Interviewer: The target is SRP19 from Candidatus Marsarchaeota group 2, with the sequence MIPREGVRVYVAYFDRNLSRRVRRIPLTLAIQAPTIRELEEACRALGYRFTSLQVKHSAVWWMDGGAVEISGVKKTQALKSLAHELLKIRGAKEVGRR

The starting minibinder is GGGSSEDREMIRYMYENAMNMLDEMERNAKSPSKRRAAREFKRRFPEMMKRDPMRAANAFDDFVEAYKAQ

Predicted structure:
Amino acid sequence: MIPREGVRVYVAYFDRNLSRRVRRIPLTLAIQAPTIRELEEACRALGYRFTSLQVKHSAVWWMDGGAVEISGVKKTQALKSLAHELLKIRGAKEVGRR
Amino acid sequence: GGGSSEDREMIRYMYENAMNMLDEMERNAKSPSKRRAAREFKRRFPEMMKRDPMRAANAFDDFVEAYKAQ
């Protein structure tokens, strides 16, 4: 019995260009070409404890965008909170151009 | 509680995101029938969001899927 609390959340889950089968949130919450850096930023903003994962030579190309493994949260709750946070991050980038 | 400021904020982002996508679809439509379909859905979508945001989100997903299959 080994308790593993990690929930794996792929960047692709939030990509508006991917089908519902890959994308795990409503299209109205999805964003254009999300990045691992944005997902990490969202995790930090939400106070999640996470580890970034990279996949090399993946047979499933959408996994190449990366993932995070988050502890102490249910996957459904994490997906909702992260989707909302990613939208906020994208809104802030449009206003605060560098 | 229900109707939190975070929920209202999320719904606003959903609405703006969907409206931007509908504008893009209308502008880039490859046929008059697709352009008309996008325009008509865009006209109806605000009221759908007011009435029931979750049902509107599902309807938008369904619309886009059908739109791309055309």
């Amino acid at each position: 019995m080994i308790p593993r609390e990690g929930v794996r959340v792929y960047v692709a889950y939030f990509d508006r260009n991917l089908s519902r089968r890959v994308r795990r949130i409503p299209l109205t919450l999805a964003i254009q070409a999300p990045t691992i850096r944005e997902l990490e930023e969202a995790c930090r903003a939400l106070g999640y404890r996470f580890t970034s994962l990279q996949v090399k030579h993946s047979a499933v190309w959408w996994m190449d965008g990366g993932a995070v493994e988050i502890s102490g949260v249910k996957k459904t709750q994490a997906l909702k909170s992260l989707a909302h946070e990613l939208l906020k991050i994208r809104g802030a980038k449009e206003v605060g151009r560098r | 509680g229900g109707g939190s400021s975070e929920d209202r904020e999320m719904i606003r982002y959903m609405y703006e995101n969907a409206m931007n996508m509908l504008d893009e679809m209308e502008r880039n439509a490859k046929s008059p029938s697709k352009r008309r379909a996008a325009r008509e859905f865009k006209r109806r979508f605000p009221e759908m969001m007011k009435r029931d945001p979750m049902r509107a989100a599902n309807a938008f997903d369904d619309f886009v899927e059908a739109y791309k299959a055309q």

Designer: All structures and binding outcomes here are computed predictions, not experimental measurements.

Interviewer: Tell me whether the binder substitutions p.Glu9Ile, p.Met10Asn and p.Asp62Trp affect binding.

Designer: They seem to: predicted binding weakens sharply, so the starting design remains the reference. There, binder Glu9 rests against target Lys88, binder Met10 against target Leu29, Lys80 and His84, and binder Asp62 forms a salt bridge with target Arg20. The variant has no reliable placement. Losing a hydrophobic side chain or a charge pair could each contribute.

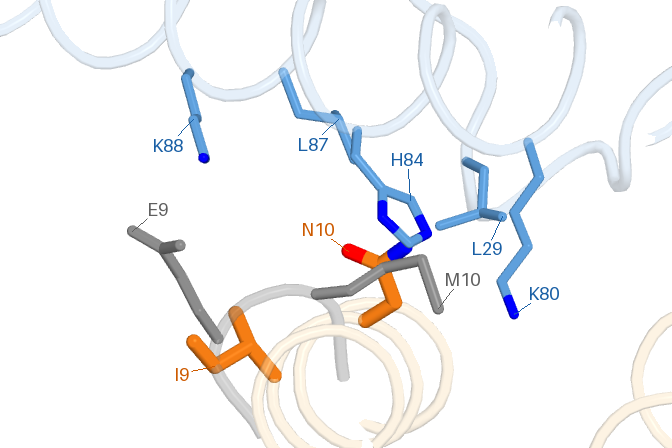
Binder p.Met10Asn and p.Glu9Ile near target Leu29, Lys80, His84 and Lys88, with old side chains gray, new ones orange and target residues blue. The close-ups each come from a single predicted structure, whose polar contacts are dashed; the description keeps to bonds found in a majority of the models.

Interviewer: Determine whether binding rises after p.Tyr13Phe and p.Asn17Ser.

Designer: No, it is predicted to fall. In helix 1, binder Tyr13 lies against target Leu87 and Lys88, while binder Asn17 hydrogen-bonds to the target backbone at Thr28 and Ala30. The new arrangement is uncertain. Serine may be too short for those bonds, though the lost tyrosine hydroxyl could also matter.

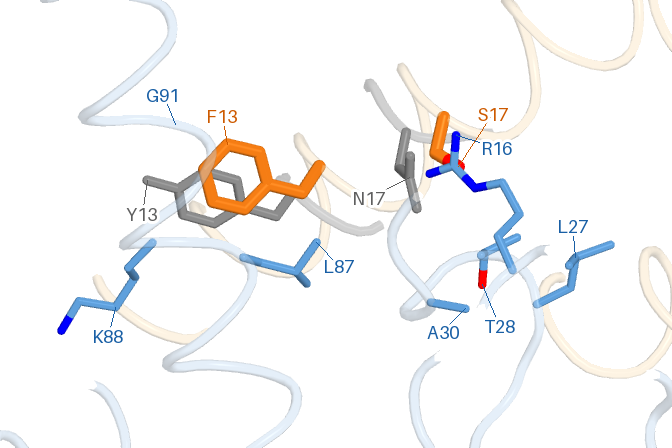
Binder p.Tyr13Phe and p.Asn17Ser near target Thr28, Ala30, Leu87 and Lys88.

Interviewer: What verdict would you give p.Glu6Asp, p.Met21Val and p.Phe60His?

Designer: Unfavourable; modelled binding drops steeply. In the reference, binder Glu6 pairs with target Lys88, binder Met21 touches target Arg16 and Leu27, and binder Phe60 covers target Leu27 and Thr28. No dependable complex emerges afterwards, perhaps because two side chains lose reach and the ring becomes more polar.

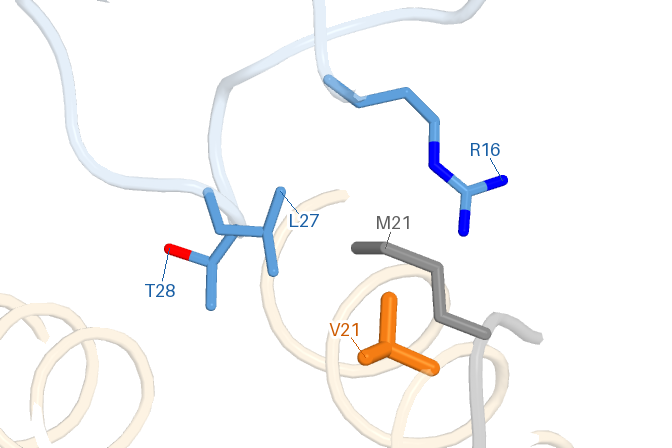
Binder p.Met21Val beside target Arg16, Leu27 and Thr28.

Interviewer: Do p.Met14Ala, p.Asp61Glu and p.Val64Asp undermine what the reference already does well?

Designer: No, they build on it: predicted binding improves, and this becomes the reference. Binder Ala14 touches target Thr28 and Leu29 as methionine does. In helix 3, binder Glu61 keeps the salt bridge to target Arg23 and the hydrogen bond to the target's Leu27 backbone, but gives up packing against that leucine and the bridge to target Arg20. Binder Asp64, like valine, meets target Leu27.

Elsewhere, binder Asn17 and Ala18 gain contact with target Leu87 and Thr28 respectively, and binder Glu9 shifts its packing from target Lys88 to His84. The small alanine may let helix 1 settle differently, but no substitution can be credited alone.

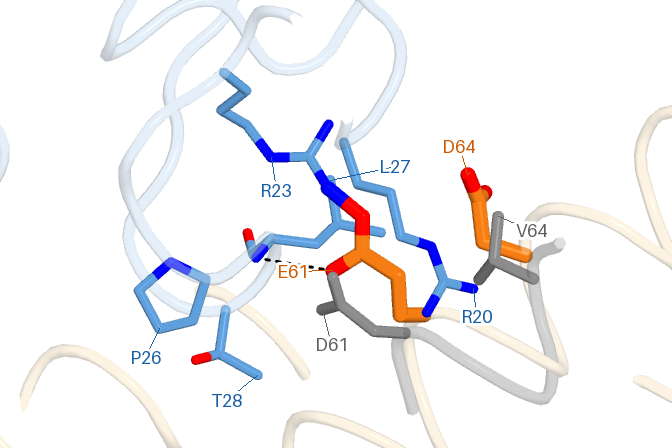
Binder p.Asp61Glu and p.Val64Asp near target Arg20, Arg23 and Leu27.

Interviewer: Tell me whether p.Tyr13Trp, p.Met21Leu and p.Glu61Asp make a difference.

Designer: They appear to: computed binding weakens. Binder Trp13 keeps target Leu87 and Lys88 but trades His84 for Gly91, and binder Leu21 still touches target Arg16. Binder Asp61 retains the bonds to target Arg23 and Leu27 and adds a backbone hydrogen bond with Arg20. These contacts do not clearly explain the decline.

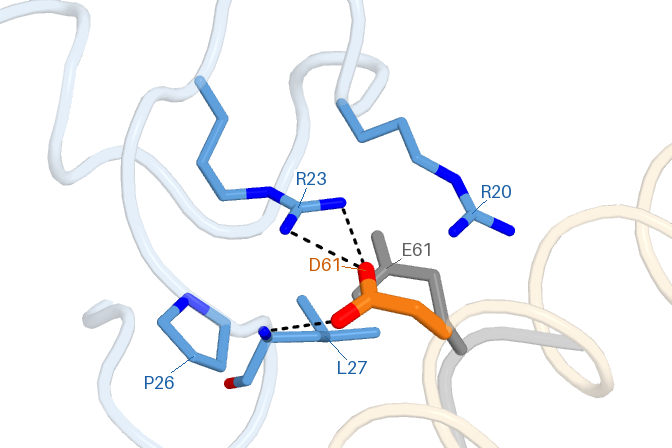
Binder p.Glu61Asp among target Arg20, Arg23, Pro26 and Leu27.

Interviewer: Does binding rise after p.Asp7Ser and p.Glu65Ala?

Designer: No, it is expected to fall a long way. Binder Asp7 and Glu65 form salt bridges with target Lys80 and Arg20 respectively. Neither replacement is charged, and the variant cannot be placed with confidence. That suggests at least one of these charge pairs helps hold the reference in position.

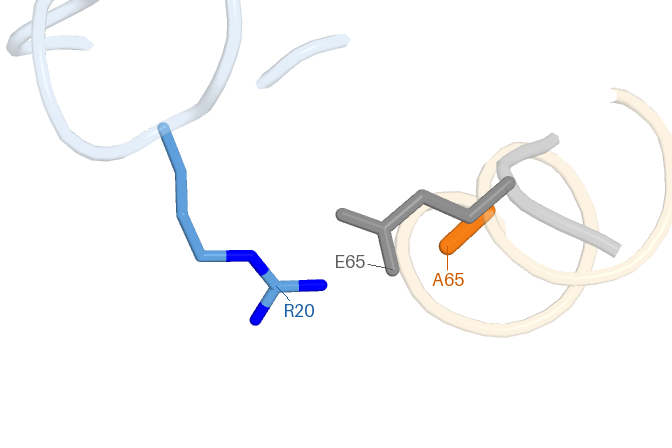
Binder p.Glu65Ala opposite target Arg20.

Interviewer: What is your verdict on p.Ala57Ile with p.Lys68Glu?

Designer: Unfavourable; predicted binding goes down greatly. In helix 3, binder Ala57 only grazes target Pro26 and Thr28, and binder Lys68 just brushes target Arg16. The new contacts are unresolved. An acid near arginine would ordinarily be welcome, so crowding by the branched isoleucine is a plausible, unproven cause.

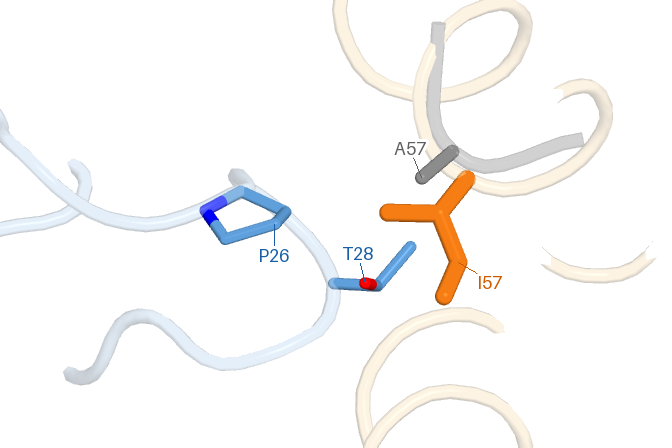
Binder p.Ala57Ile overlaid on the reference pose, beside target Pro26 and Thr28.

Interviewer: Do p.Tyr13Ile, p.Ala14Leu and p.Glu61Asp undermine the reference?

Designer: Yes, severely, according to the prediction. Binder Tyr13 reaches target His84, Leu87 and Lys88, whereas isoleucine reaches only Leu87. Binder Leu14 still meets target Thr28 and Leu29, and binder Asp61 still bonds to target Arg23 and Leu27. Despite some new packing elsewhere, binder Asn17 loses target Ala30 and Leu87, and binder Glu24 loses its salt bridge to target Arg16. Added bulk at binder position 14 may displace helix 1.

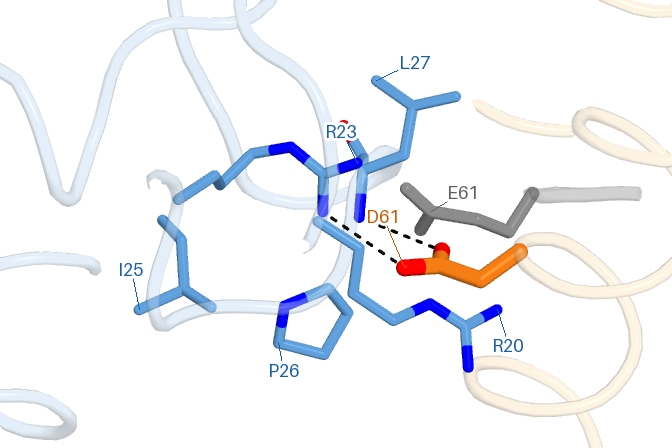
Binder p.Glu61Asp with target Arg20, Arg23, Ile25, Pro26 and Leu27.

Interviewer: Tell me whether p.Glu9Leu, p.Asn20Gln and p.Ala57Glu affect binding.

Designer: They seem to: modelled binding is far weaker. Binder Glu9 touches target His84 and pairs with Lys88, a charge interaction leucine cannot make. Binder Asn20 has no consistent partner. The variant finds no clear position, and as it again enlarges binder Ala57, space near target Pro26 may be limited.

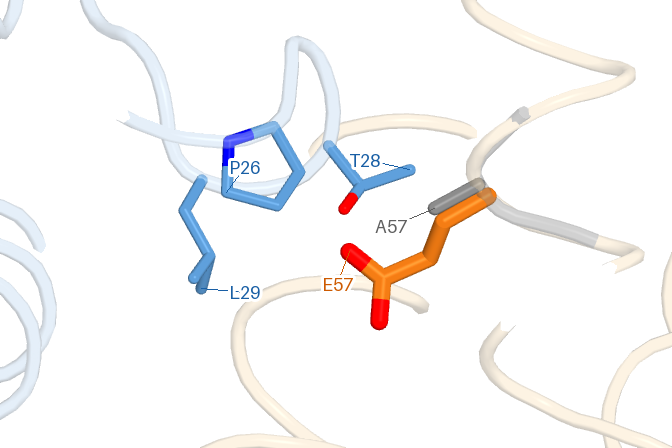
Binder p.Ala57Glu overlaid on the reference pose, near target Pro26, Thr28 and Leu29.

Interviewer: Determine whether binding rises after p.Met10Tyr, p.Arg27Lys and p.Glu61Gln.

Designer: No, a large fall is predicted. Binder Arg27 makes no lasting target contact, so the other two are likelier causes. Tyrosine may fit poorly where the flexible binder Met10 meets target Leu29, Lys80 and His84, and binder Gln61 lacks the charge to pair with target Arg23. There is no trustworthy pose to check either idea.

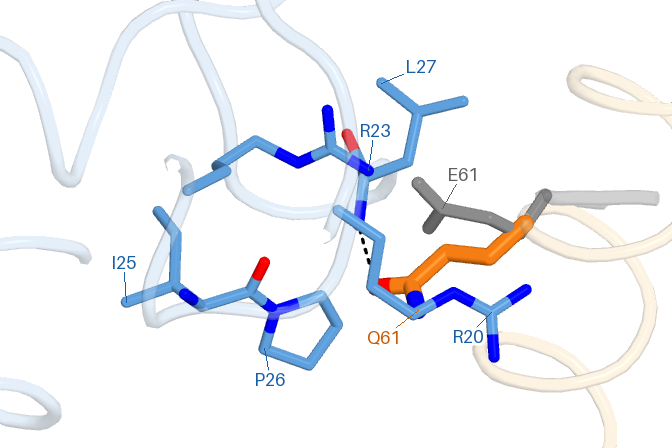
Binder p.Glu61Gln near target Arg20, Arg23 and Leu27.

Interviewer: What verdict would you give p.Phe60Tyr and p.Lys68Tyr?

Designer: Unfavourable; computed binding goes down sharply. Binder Phe60 sits against target Leu27 and Thr28, while binder Lys68 hardly reaches target Arg16. The variant's placement is uncertain. An added hydroxyl at binder position 60 might be crowded or buried without a partner, although this step cannot separate the two tyrosines.

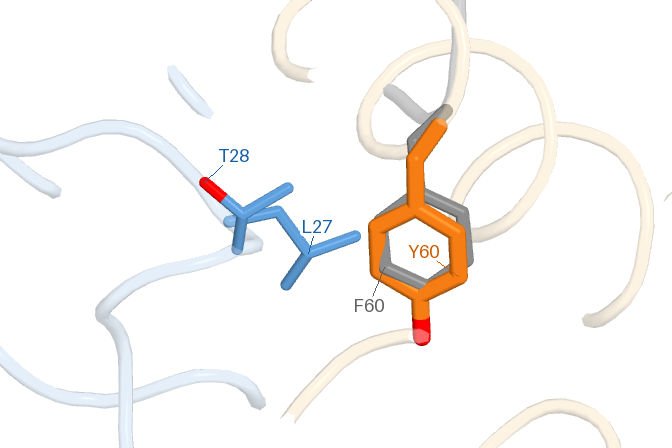
Binder p.Phe60Tyr overlaid on the reference pose, against target Leu27 and Thr28.

Interviewer: Do p.Asp7Trp and p.Phe60Ser undermine what the reference does well?

Designer: Yes, predicted binding suffers heavily. One removes the binder's acid facing target Lys80, and the other removes the ring covering target Leu27 and Thr28. No convincing complex results. Serine offers little nonpolar surface to a leucine, which may compound the loss of the salt bridge.

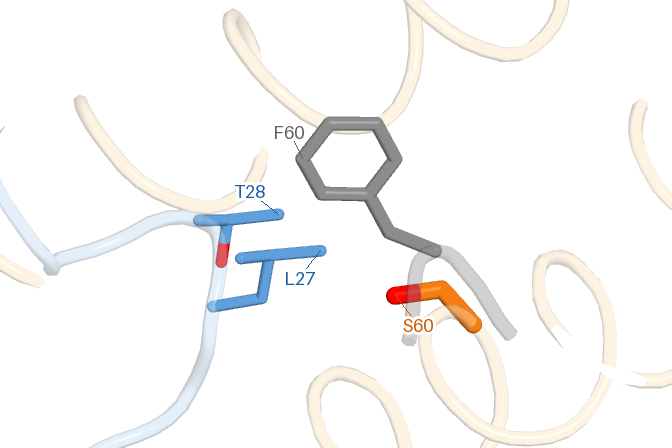
Binder p.Phe60Ser beside target Leu27 and Thr28.

Interviewer: Tell me whether p.Tyr13Leu and p.Ala18Thr affect binding.

Designer: They seem to: predicted binding improves greatly, making this the new reference. Binder Leu13 touches only target His84, giving up tyrosine's contacts with Leu87 and Lys88. Binder Thr18 has a lighter contact with target Thr28 than alanine does, while binder Met21 now packs there. The contacts do not account for so large a gain. Leucine's preference for helices may help, but neither substitution is tested alone.

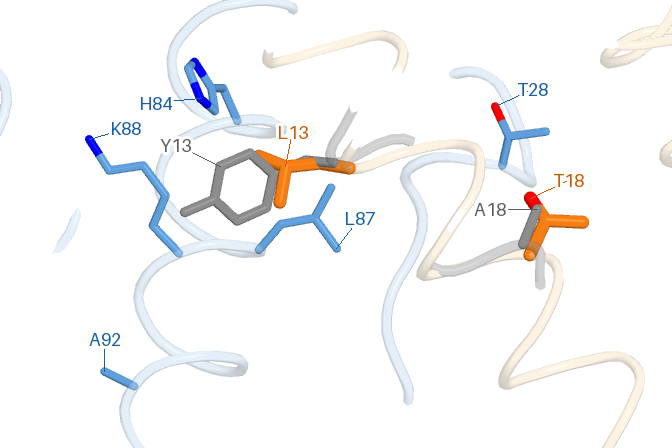
Binder p.Tyr13Leu and p.Ala18Thr near target Thr28, His84, Leu87 and Lys88.

Interviewer: Does binding rise after p.Met21Arg and p.Glu61Asp?

Designer: No, it falls steeply in the model. Binder Met21 lies against target Arg16 and Thr28; arginine loses the threonine and brings a positive charge close to target Arg16. Binder Asp61 keeps glutamate's partners and even adds a salt bridge to target Arg20. Charge repulsion is thus a reasonable inference, though the shorter acid may contribute.

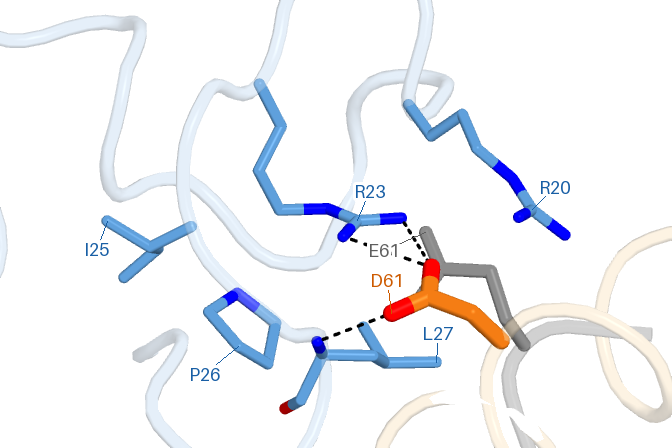
Binder p.Glu61Asp beside target Arg20, Arg23 and Leu27.

Interviewer: How would you judge p.Ala14Thr, p.Asn17Ile and p.Met21Trp?

Designer: Unfavourable; expected binding is much lower. Isoleucine's side chain cannot reproduce the hydrogen bonds from binder Asn17 to the target backbone. Binder Ala14 and Met21 both touch target Thr28, so larger replacements could crowd that loop. With no reliable placement, these remain possibilities.

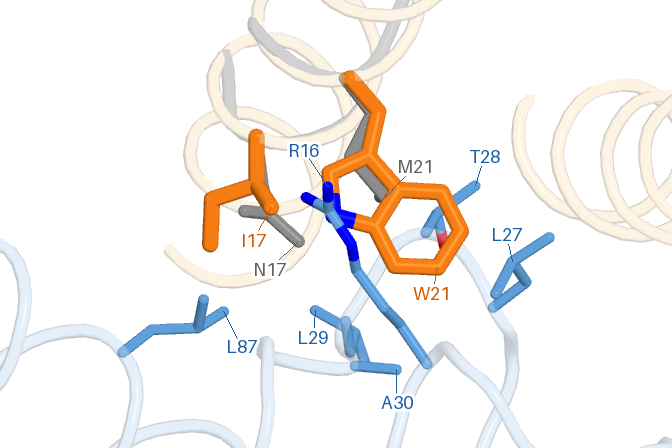
Binder p.Asn17Ile and p.Met21Trp overlaid on the reference pose, near target Arg16, Thr28, Ala30 and Leu87.

Interviewer: Do p.Leu13Met, p.Asn17Glu and p.Glu61Trp undermine the reference?

Designer: Yes, by a wide predicted margin. Methionine replaces the binder leucine facing target His84, glutamate lacks the hydrogen-bond donor of binder Asn17, and tryptophan removes the acid paired with target Arg23. The resulting pose is unresolved, plausibly because polar anchors on both contacting helices change together.

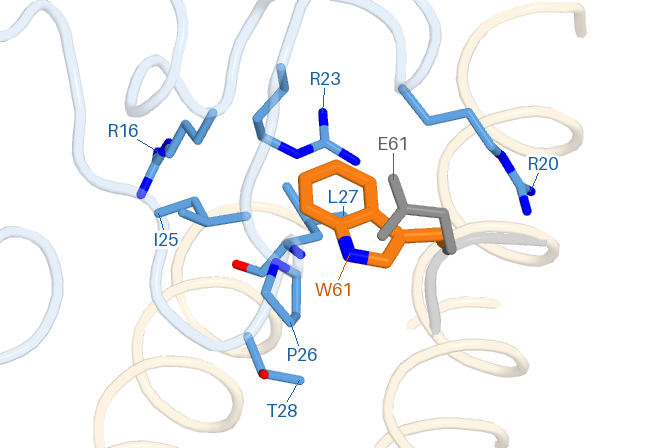
Binder p.Glu61Trp overlaid on the reference pose, near target Arg20, Arg23 and Leu27.

Interviewer: Which design ranks highest overall?

Designer: The one carrying p.Tyr13Leu, p.Met14Ala, p.Ala18Thr, p.Asp61Glu and p.Val64Asp. It is predicted to bind far better than the start, with a confidently modelled interface.

Its sequence is GGGSSEDREMIRLAYENTMNMLDEMERNAKSPSKRRAAREFKRRFPEMMKRDPMRAANAFEDFDEAYKAQ

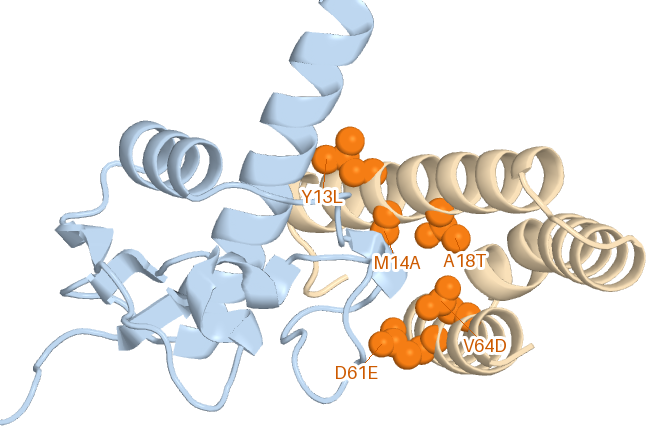
The whole complex, with the target pale blue, the binder pale orange and side chains that differ from the start as orange spheres.

Interviewer: What does this target want from a binder?

Designer: The predictions favour nonpolar packing around the target's Leu27 to Leu29 loop, from binder Met10, a small Ala14, Met21 and Phe60. Binder Glu9, Met10 and Leu13 meet His84 on the target's helix, while the amide of binder Asn17 bonds to the target backbone at Thr28 and Ala30.

They also favour acids facing the target's arginines: binder Glu24 for target Arg16, binder Asp62 and Glu65 for target Arg20, and binder Glu61 for target Arg23 and the Leu27 backbone, with binder Asp64 resting against that leucine.

Because every step combines substitutions, the cautions are inferences. In the binder, the predictions lean against bulk at positions 14 and 57, positive charge at 21, shortening or neutralising Glu61, removing acids from salt bridges, and replacing Met10, Asn17 or Phe60.